# A nanobody against the acetyltransferase component of pyruvate dehydrogenase

The surface this nanobody covers is a patch of strands and adjoining loops, hydrophobic in the middle and mostly acidic around the rim. It belongs to the dihydrolipoyllysine-residue acetyltransferase component of the pyruvate dehydrogenase complex from Kurthia zopfii. All structures here are predictions, and every verdict on binding is inferred from them, not measured.

Target sequence: MTFQIKMPRLGLFMKEGKVAEWYKSIGEYVESGETICLVTNGTHFCEIVSNFDGYVCTMVNMDEVTPVQSVIVELDDKPVQMDTAEEYYIEIAPHQFQLITPIAKKMAQKYKIDVSTLIGSGEGGEITKNDVRHVIDQIEAAT

Starting nanobody: DVQLVESGGGLVQPGGSLRLSCAASESISKYPLMAWYRQGPGEQRELVAVILKSGRTEYADSVKGRFTISRDNAKNMVYLLMSNLRPEDTAVYYCNRGDREPWGQGTQVTVSS

Here is the predicted structure of the unmutated complex.
Amino acid sequence: MTFQIKMPRLGLFMKEGKVAEWYKSIGEYVESGETICLVTNGTHFCEIVSNFDGYVCTMVNMDEVTPVQSVIVELDDKPVQMDTAEEYYIEIAPHQFQLITPIAKKMAQKYKIDVSTLIGSGEGGEITKNDVRHVIDQIEAAT
Amino acid sequence: DVQLVESGGGLVQPGGSLRLSCAASESISKYPLMAWYRQGPGEQRELVAVILKSGRTEYADSVKGRFTISRDNAKNMVYLLMSNLRPEDTAVYYCNRGDREPWGQGTQVTVSS
Repeated sequence: MTFQIKMPRLGLFMKEGKVAEWYKSIGEYVESGETICLVTNGTHFCEIVSNFDGYVCTMVNMDEVTPVQSVIVELDDKPVQMDTAEEYYIEIAPHQFQLITPIAKKMAQKYKIDVSTLIGSGEGGEITKNDVRHVIDQIEAAT
Repeated sequence: DVQLVESGGGLVQPGGSLRLSCAASESISKYPLMAWYRQGPGEQRELVAVILKSGRTEYADSVKGRFTISRDNAKNMVYLLMSNLRPEDTAVYYCNRGDREPWGQGTQVTVSS
């Protein structure tokens, strides 16, 4: 059974926000009452506390513009198949994950590209093969 | 309840620098953020700078490039280094854990030509 947690409205006229910091990782078990992340609209910050017990299945990219009421994280009460879920994420800092296509992830790992500062051009801020190739081309042109 | 004591304010000329300090009565390392706010004469209190648990920082556009927030978790201190001060930076400055009670008394910064 999948449970969704959505971007809250932090202000009367707020249309969108972002996750400023993640405290949980893909596949990690979350107990009800635990803080999952910190969200912001640029002026207000709010801790997101889970009302569910479950494993983290999906999570939006940190800093990705996310509309109010859009899903920011999904939990499942059954263990996630880590190999499948993990292939679409890359850890950029402790507990800070970035959504990435499997091909882009393999390229970034092969060429040792630091994706922590990349803005993904894909849906939901996903880092794509083209985003990584652009960085590789820039590095090669500079050397 | 945490107690927050701001200090380091004063009167400075335009272009001057000040370093504000905030002493917390308890450990701040577990807070999701610490921030500096300011309130000018007749104005609403506004966010100036934020430092997250991870150490990541964010700034209001009006102070970006001129102000630097930092913290020392071992000493339970938060700092605001203000450079190239302008008359519009005149305000009472407060540190806070994210627009939450309690607030300190703040420290007055006055930039006068």

Numbering is sequential along each chain, not by an antibody scheme. At the start, binder L33 and V50 rest against target F45, while binder R56, E58 and R100 form salt bridges with target D63, K18 and E47, respectively. Each mutant is made from the running best and compared with it.

## The hydrophobic patch and its surroundings

Q: What does L52N do in the binder's CDR2?

A: It is a large predicted loss. Leucine lies against target A20 and E21, whereas the asparagine mutant cannot be placed reliably on the target. A polar amide is probably a poor substitute for this nonpolar contact.

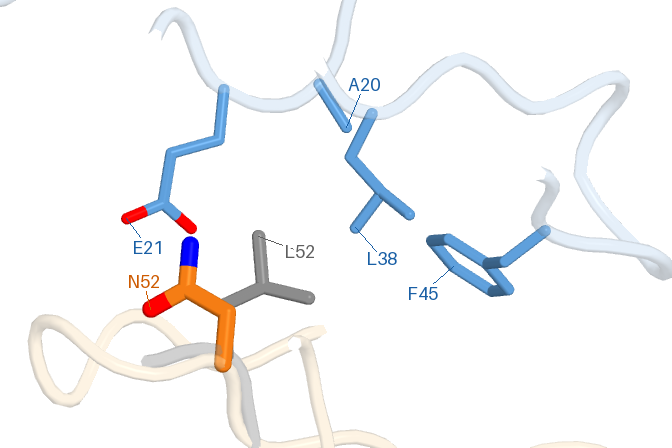
L52N laid onto the earlier pose near target A20, E21, L38 and F45, with the old side chain gray, the new one orange and target residues blue. Only one of the repeated predictions is pictured each time, with dashes for its possible hydrogen bonds; the discussion ignores those that don't recur across predictions.

Q: How do L33F, S54G and R100I fare together?

A: They are expected to hurt badly. Binder L33 in CDR1 touches target L38 and F45, S54 in CDR2 hydrogen-bonds to target E21, and R100 in CDR3 pairs with target E47. The mutant adds bulk, removes a hydroxyl and drops a charge. No dependable pose results, and the blame cannot be divided.

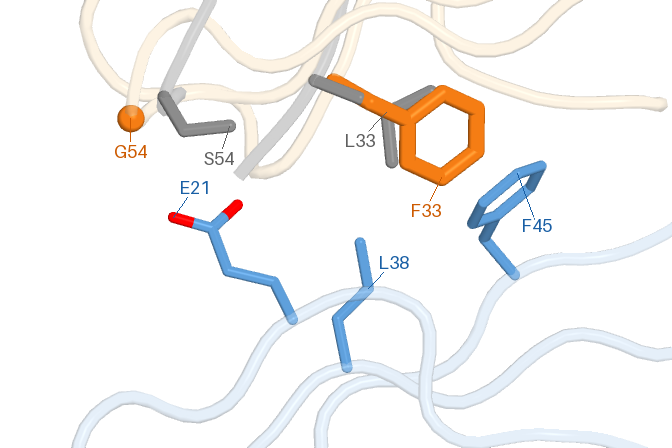
L33F and S54G, with target E21, L38 and F45.

Q: What about P32R, V50W and E58Y?

A: This mutant is far less likely to bind, by the model. Binder P32 in CDR1 meets target L38 and E47, while in CDR2, V50 meets target F45 and E58 pairs with target K18. The larger replacements may crowd the interface, but the mutant's placement is too uncertain to tell.

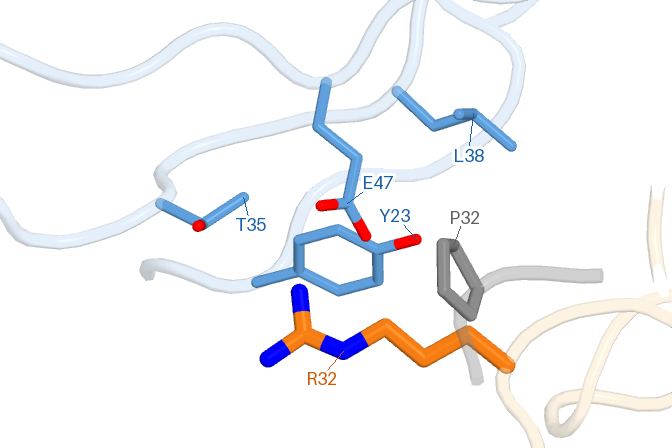
P32R, with target Y23, T35, L38 and E47.

## The charged rim

Q: What follows from K53H in CDR2?

A: It is predicted to be very damaging. Lysine only grazes target E21, yet histidine leaves no credible complex. So light a contact does not explain the result, although positive charge near an acidic rim may matter.

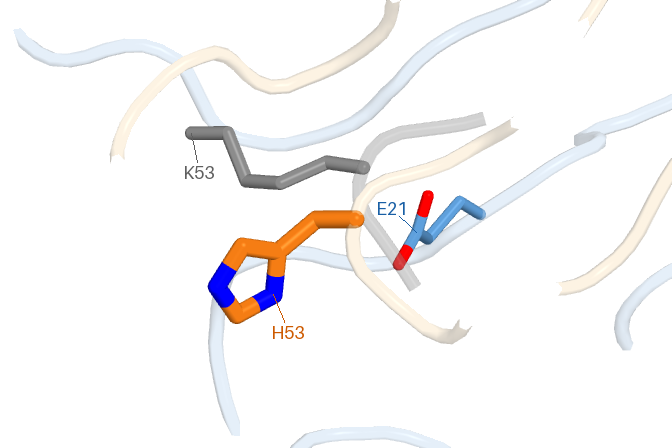
K53H, with target E21.

Q: How does the charge reversal D99R fare in CDR3?

A: It is expected to hurt greatly. Aspartate just brushes target H44, and with arginine the model finds no convincing arrangement. The added length or opposite charge could be responsible, but the contacts do not say.

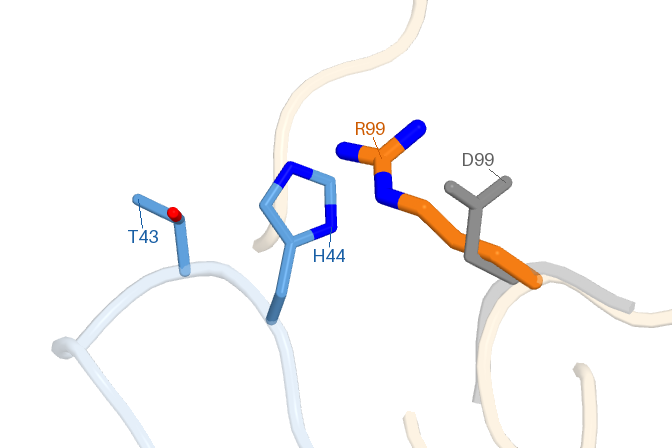
D99R laid onto the earlier pose, with target T43 and H44.

Q: What happens with R56F in CDR2?

A: The predicted loss is large, and the pose becomes unreliable. Although arginine sits near the like charge of target K18, it hydrogen-bonds to the backbone of target A20 and pairs with D63. Phenylalanine can do neither, which plausibly outweighs any relief from repulsion.

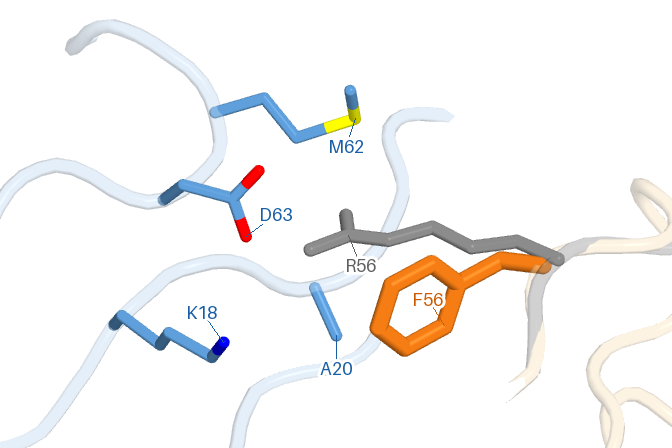
R56F laid onto the earlier pose, with target K18, A20, M62 and D63.

## CDR2 and its neighbouring loops

Q: What comes of E58W, D99E and R100K?

A: They are a predicted gain, and this mutant becomes the running best. Binder position 58 trades its salt bridge to target K18, and its closeness to the like-charged D63, for tryptophan contacts with target G42, T43 and F45. Binder E99 still skims target H44, and K100 keeps the bridge to target E47.

Elsewhere, binder framework residue L47 reaches target F45 and L52 reaches target L38, while binder P32 leaves L38 and R56 is no longer close to K18. Better nonpolar burial is a reasonable inference, but no replacement can be credited alone.

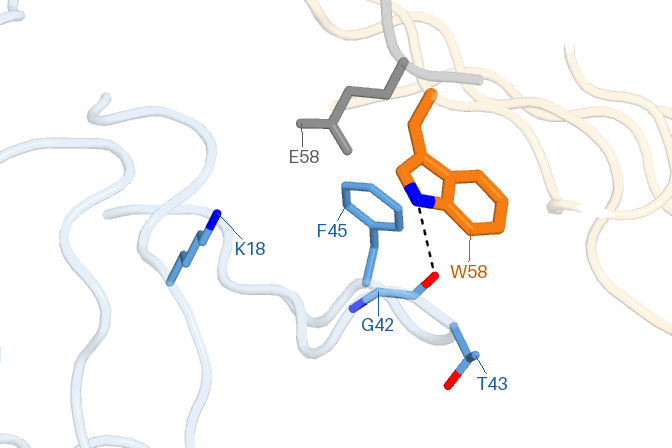
E58W, with target K18, G42, T43 and F45.

Q: How does the set L33F, K53R and R56Y compare?

A: It is predicted to be severely damaging, with no trustworthy pose. Binder L33 lies against target L38 and F45, K53 grazes E21, and R56 engages target A20, M62 and D63. Tyrosine cannot keep the D63 salt bridge, echoing R56F, though the other replacements may contribute.

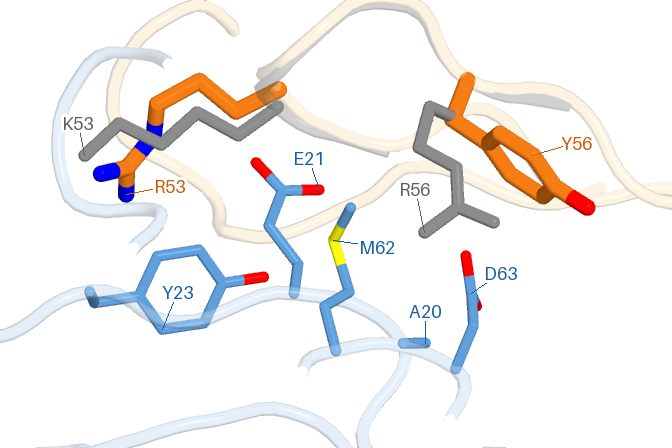
R56Y and K53R laid onto the earlier pose, with target A20, E21, Y23, M62 and D63.

## The patch beneath binder position 52

Q: What does L52V do?

A: It is predicted to be tolerated, with little change, so leucine stays. Leucine now spans target A20, E21, L38 and F45, while the shorter valine keeps only E21 and L38. Staying nonpolar seems to matter more than covering the whole patch.

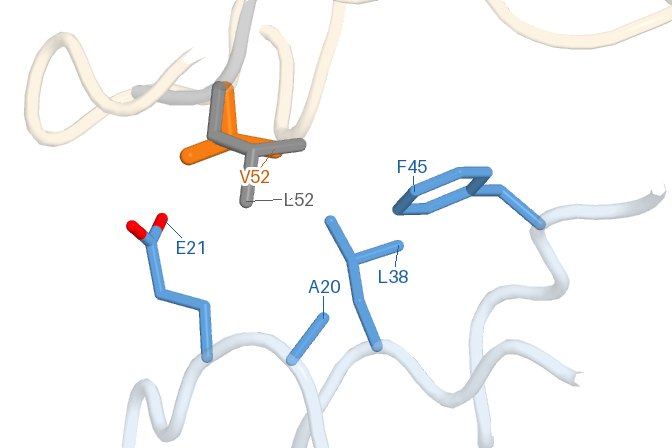
L52V, with target A20, E21, L38 and F45.

Q: And L52K?

A: This mutant is much less likely to bind, by the model, which cannot settle on a pose. Lysine might in principle pair with target E21, but burying its charge beside target L38 and F45 is probably costly.

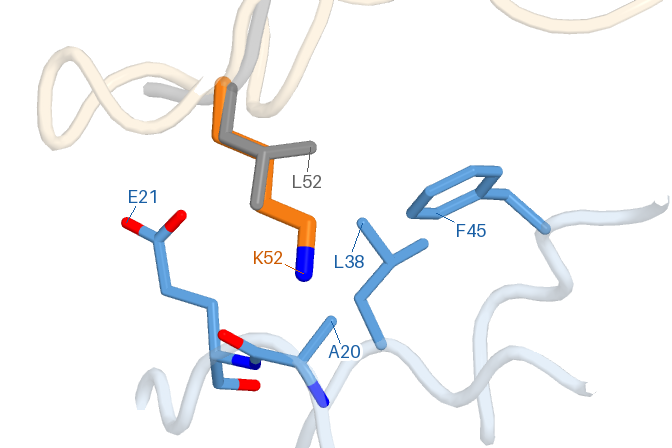
L52K laid onto the earlier pose, with target A20, E21, L38 and F45.

Q: How does L52H fare?

A: It is another large predicted loss. Leucine's snug contacts give way to an uncertain complex. Histidine is polar, like asparagine and lysine, which suggests that this patch prefers plain hydrocarbon.

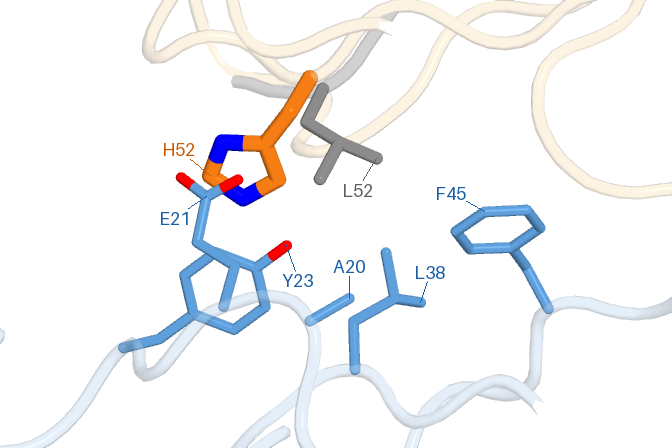
L52H laid onto the earlier pose, with target A20, E21, Y23, L38 and F45.

## CDR1 and the surface around target F45

Q: What is the effect of P32S in CDR1?

A: It is expected to help, and is carried forward. Proline merely rests against target E47, whereas serine touches and hydrogen-bonds to both E47 and Y23. A small residue able to donate hydrogen bonds appears to suit this polar edge.

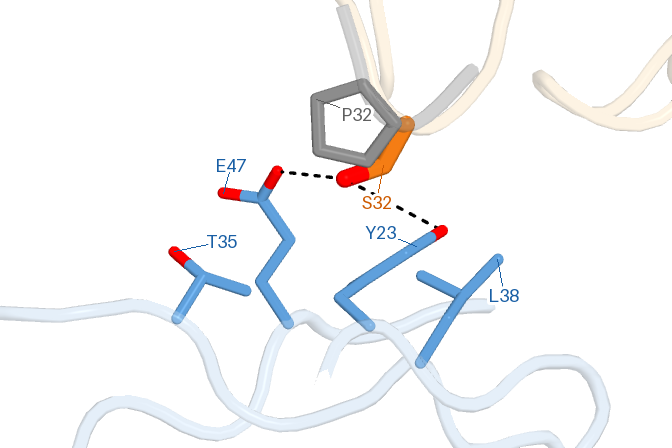
P32S, with target Y23, T35, L38 and E47.

Q: What does V50A do in CDR2?

A: It is predicted to be advantageous and joins the running best. Alanine touches target F45 just as valine does, and binder K53 gains contact with target Y23. The smaller side chain may let the loop settle closer, though the contacts do not establish this.

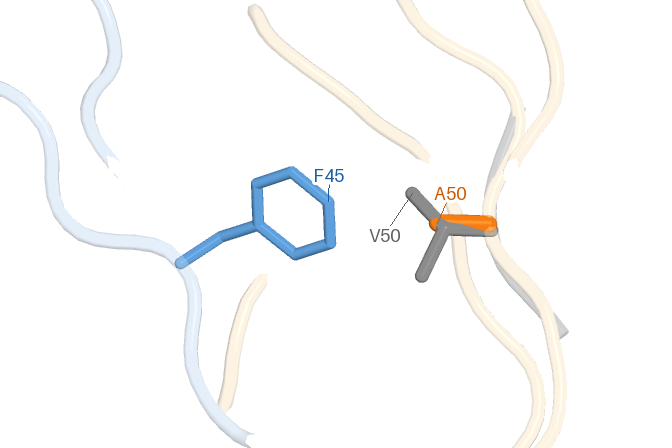
V50A, with target F45.

Q: What results from S32T, L33F and L52P?

A: Together they are expected to hurt badly. Binder T32 still hydrogen-bonds to target Y23 and E47, and F33 still meets L38 and F45, but P52 retains only L38, losing A20, E21 and F45. Binder K53 leaves target Y23, and W58 shifts from target G42 to A20 and T40. Proline may distort CDR2, but its effect is not isolated.

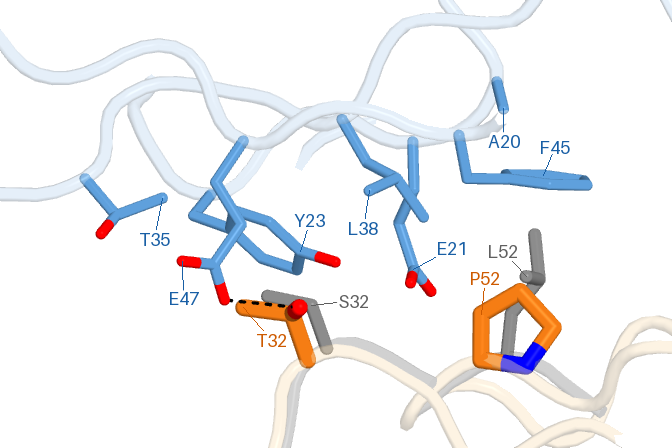
S32T and L52P, with target A20, E21, Y23, T35, L38, F45 and E47.

Q: How does S32R compare?

A: It is a predicted loss, so serine stays. Arginine replaces serine's hydrogen bonds with a salt bridge to target E47 and a hydrogen bond to T35, while still touching Y23. However, binder L33 loses target L38, and K53 loses both Y23 and a backbone hydrogen bond to E21. The long side chain seems to unsettle its neighbours.

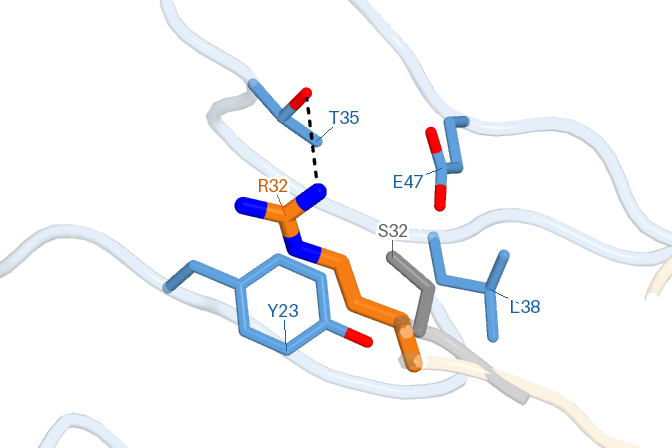
S32R, with target Y23, T35, L38 and E47.

## The assembled interface

The overall best carries P32S, V50A, E58W, D99E and R100K. It is far more likely to bind than the starting nanobody, by the model, and its interface is predicted with confidence.

Final nanobody: DVQLVESGGGLVQPGGSLRLSCAASESISKYSLMAWYRQGPGEQRELVAAILKSGRTWYADSVKGRFTISRDNAKNMVYLLMSNLRPEDTAVYYCNRGEKEPWGQGTQVTVSS

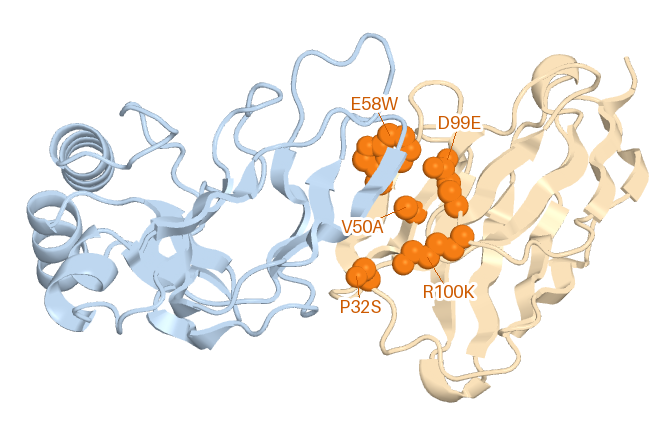
The whole final complex, with the target pale blue, the binder pale orange and side chains that differ from the start as orange spheres.

## What this target wants

The predictions favor nonpolar cover for target F45 and L38, supplied by binder L33, L47, A50, L52 and W58. Position 50 does better small, and position 52 takes leucine or valine. Tryptophan at 58 fits, though it is never tested alone.

Around the rim, they favor binder S32 hydrogen-bonding to target Y23 and E47, K53 and S54 holding target E21, and E99 hydrogen-bonding to target H44. Positive side chains at binder positions 56 and 100 pair with target D63 and E47, respectively.

They disfavor polar or charged residues at 52, aromatics in place of R56, histidine at 53, and arginine at 32 or 99. L33F appears only in combinations with large predicted losses, so it is suspect but unproven. A new salt bridge is no guarantee of a predicted gain when neighbouring contacts are lost.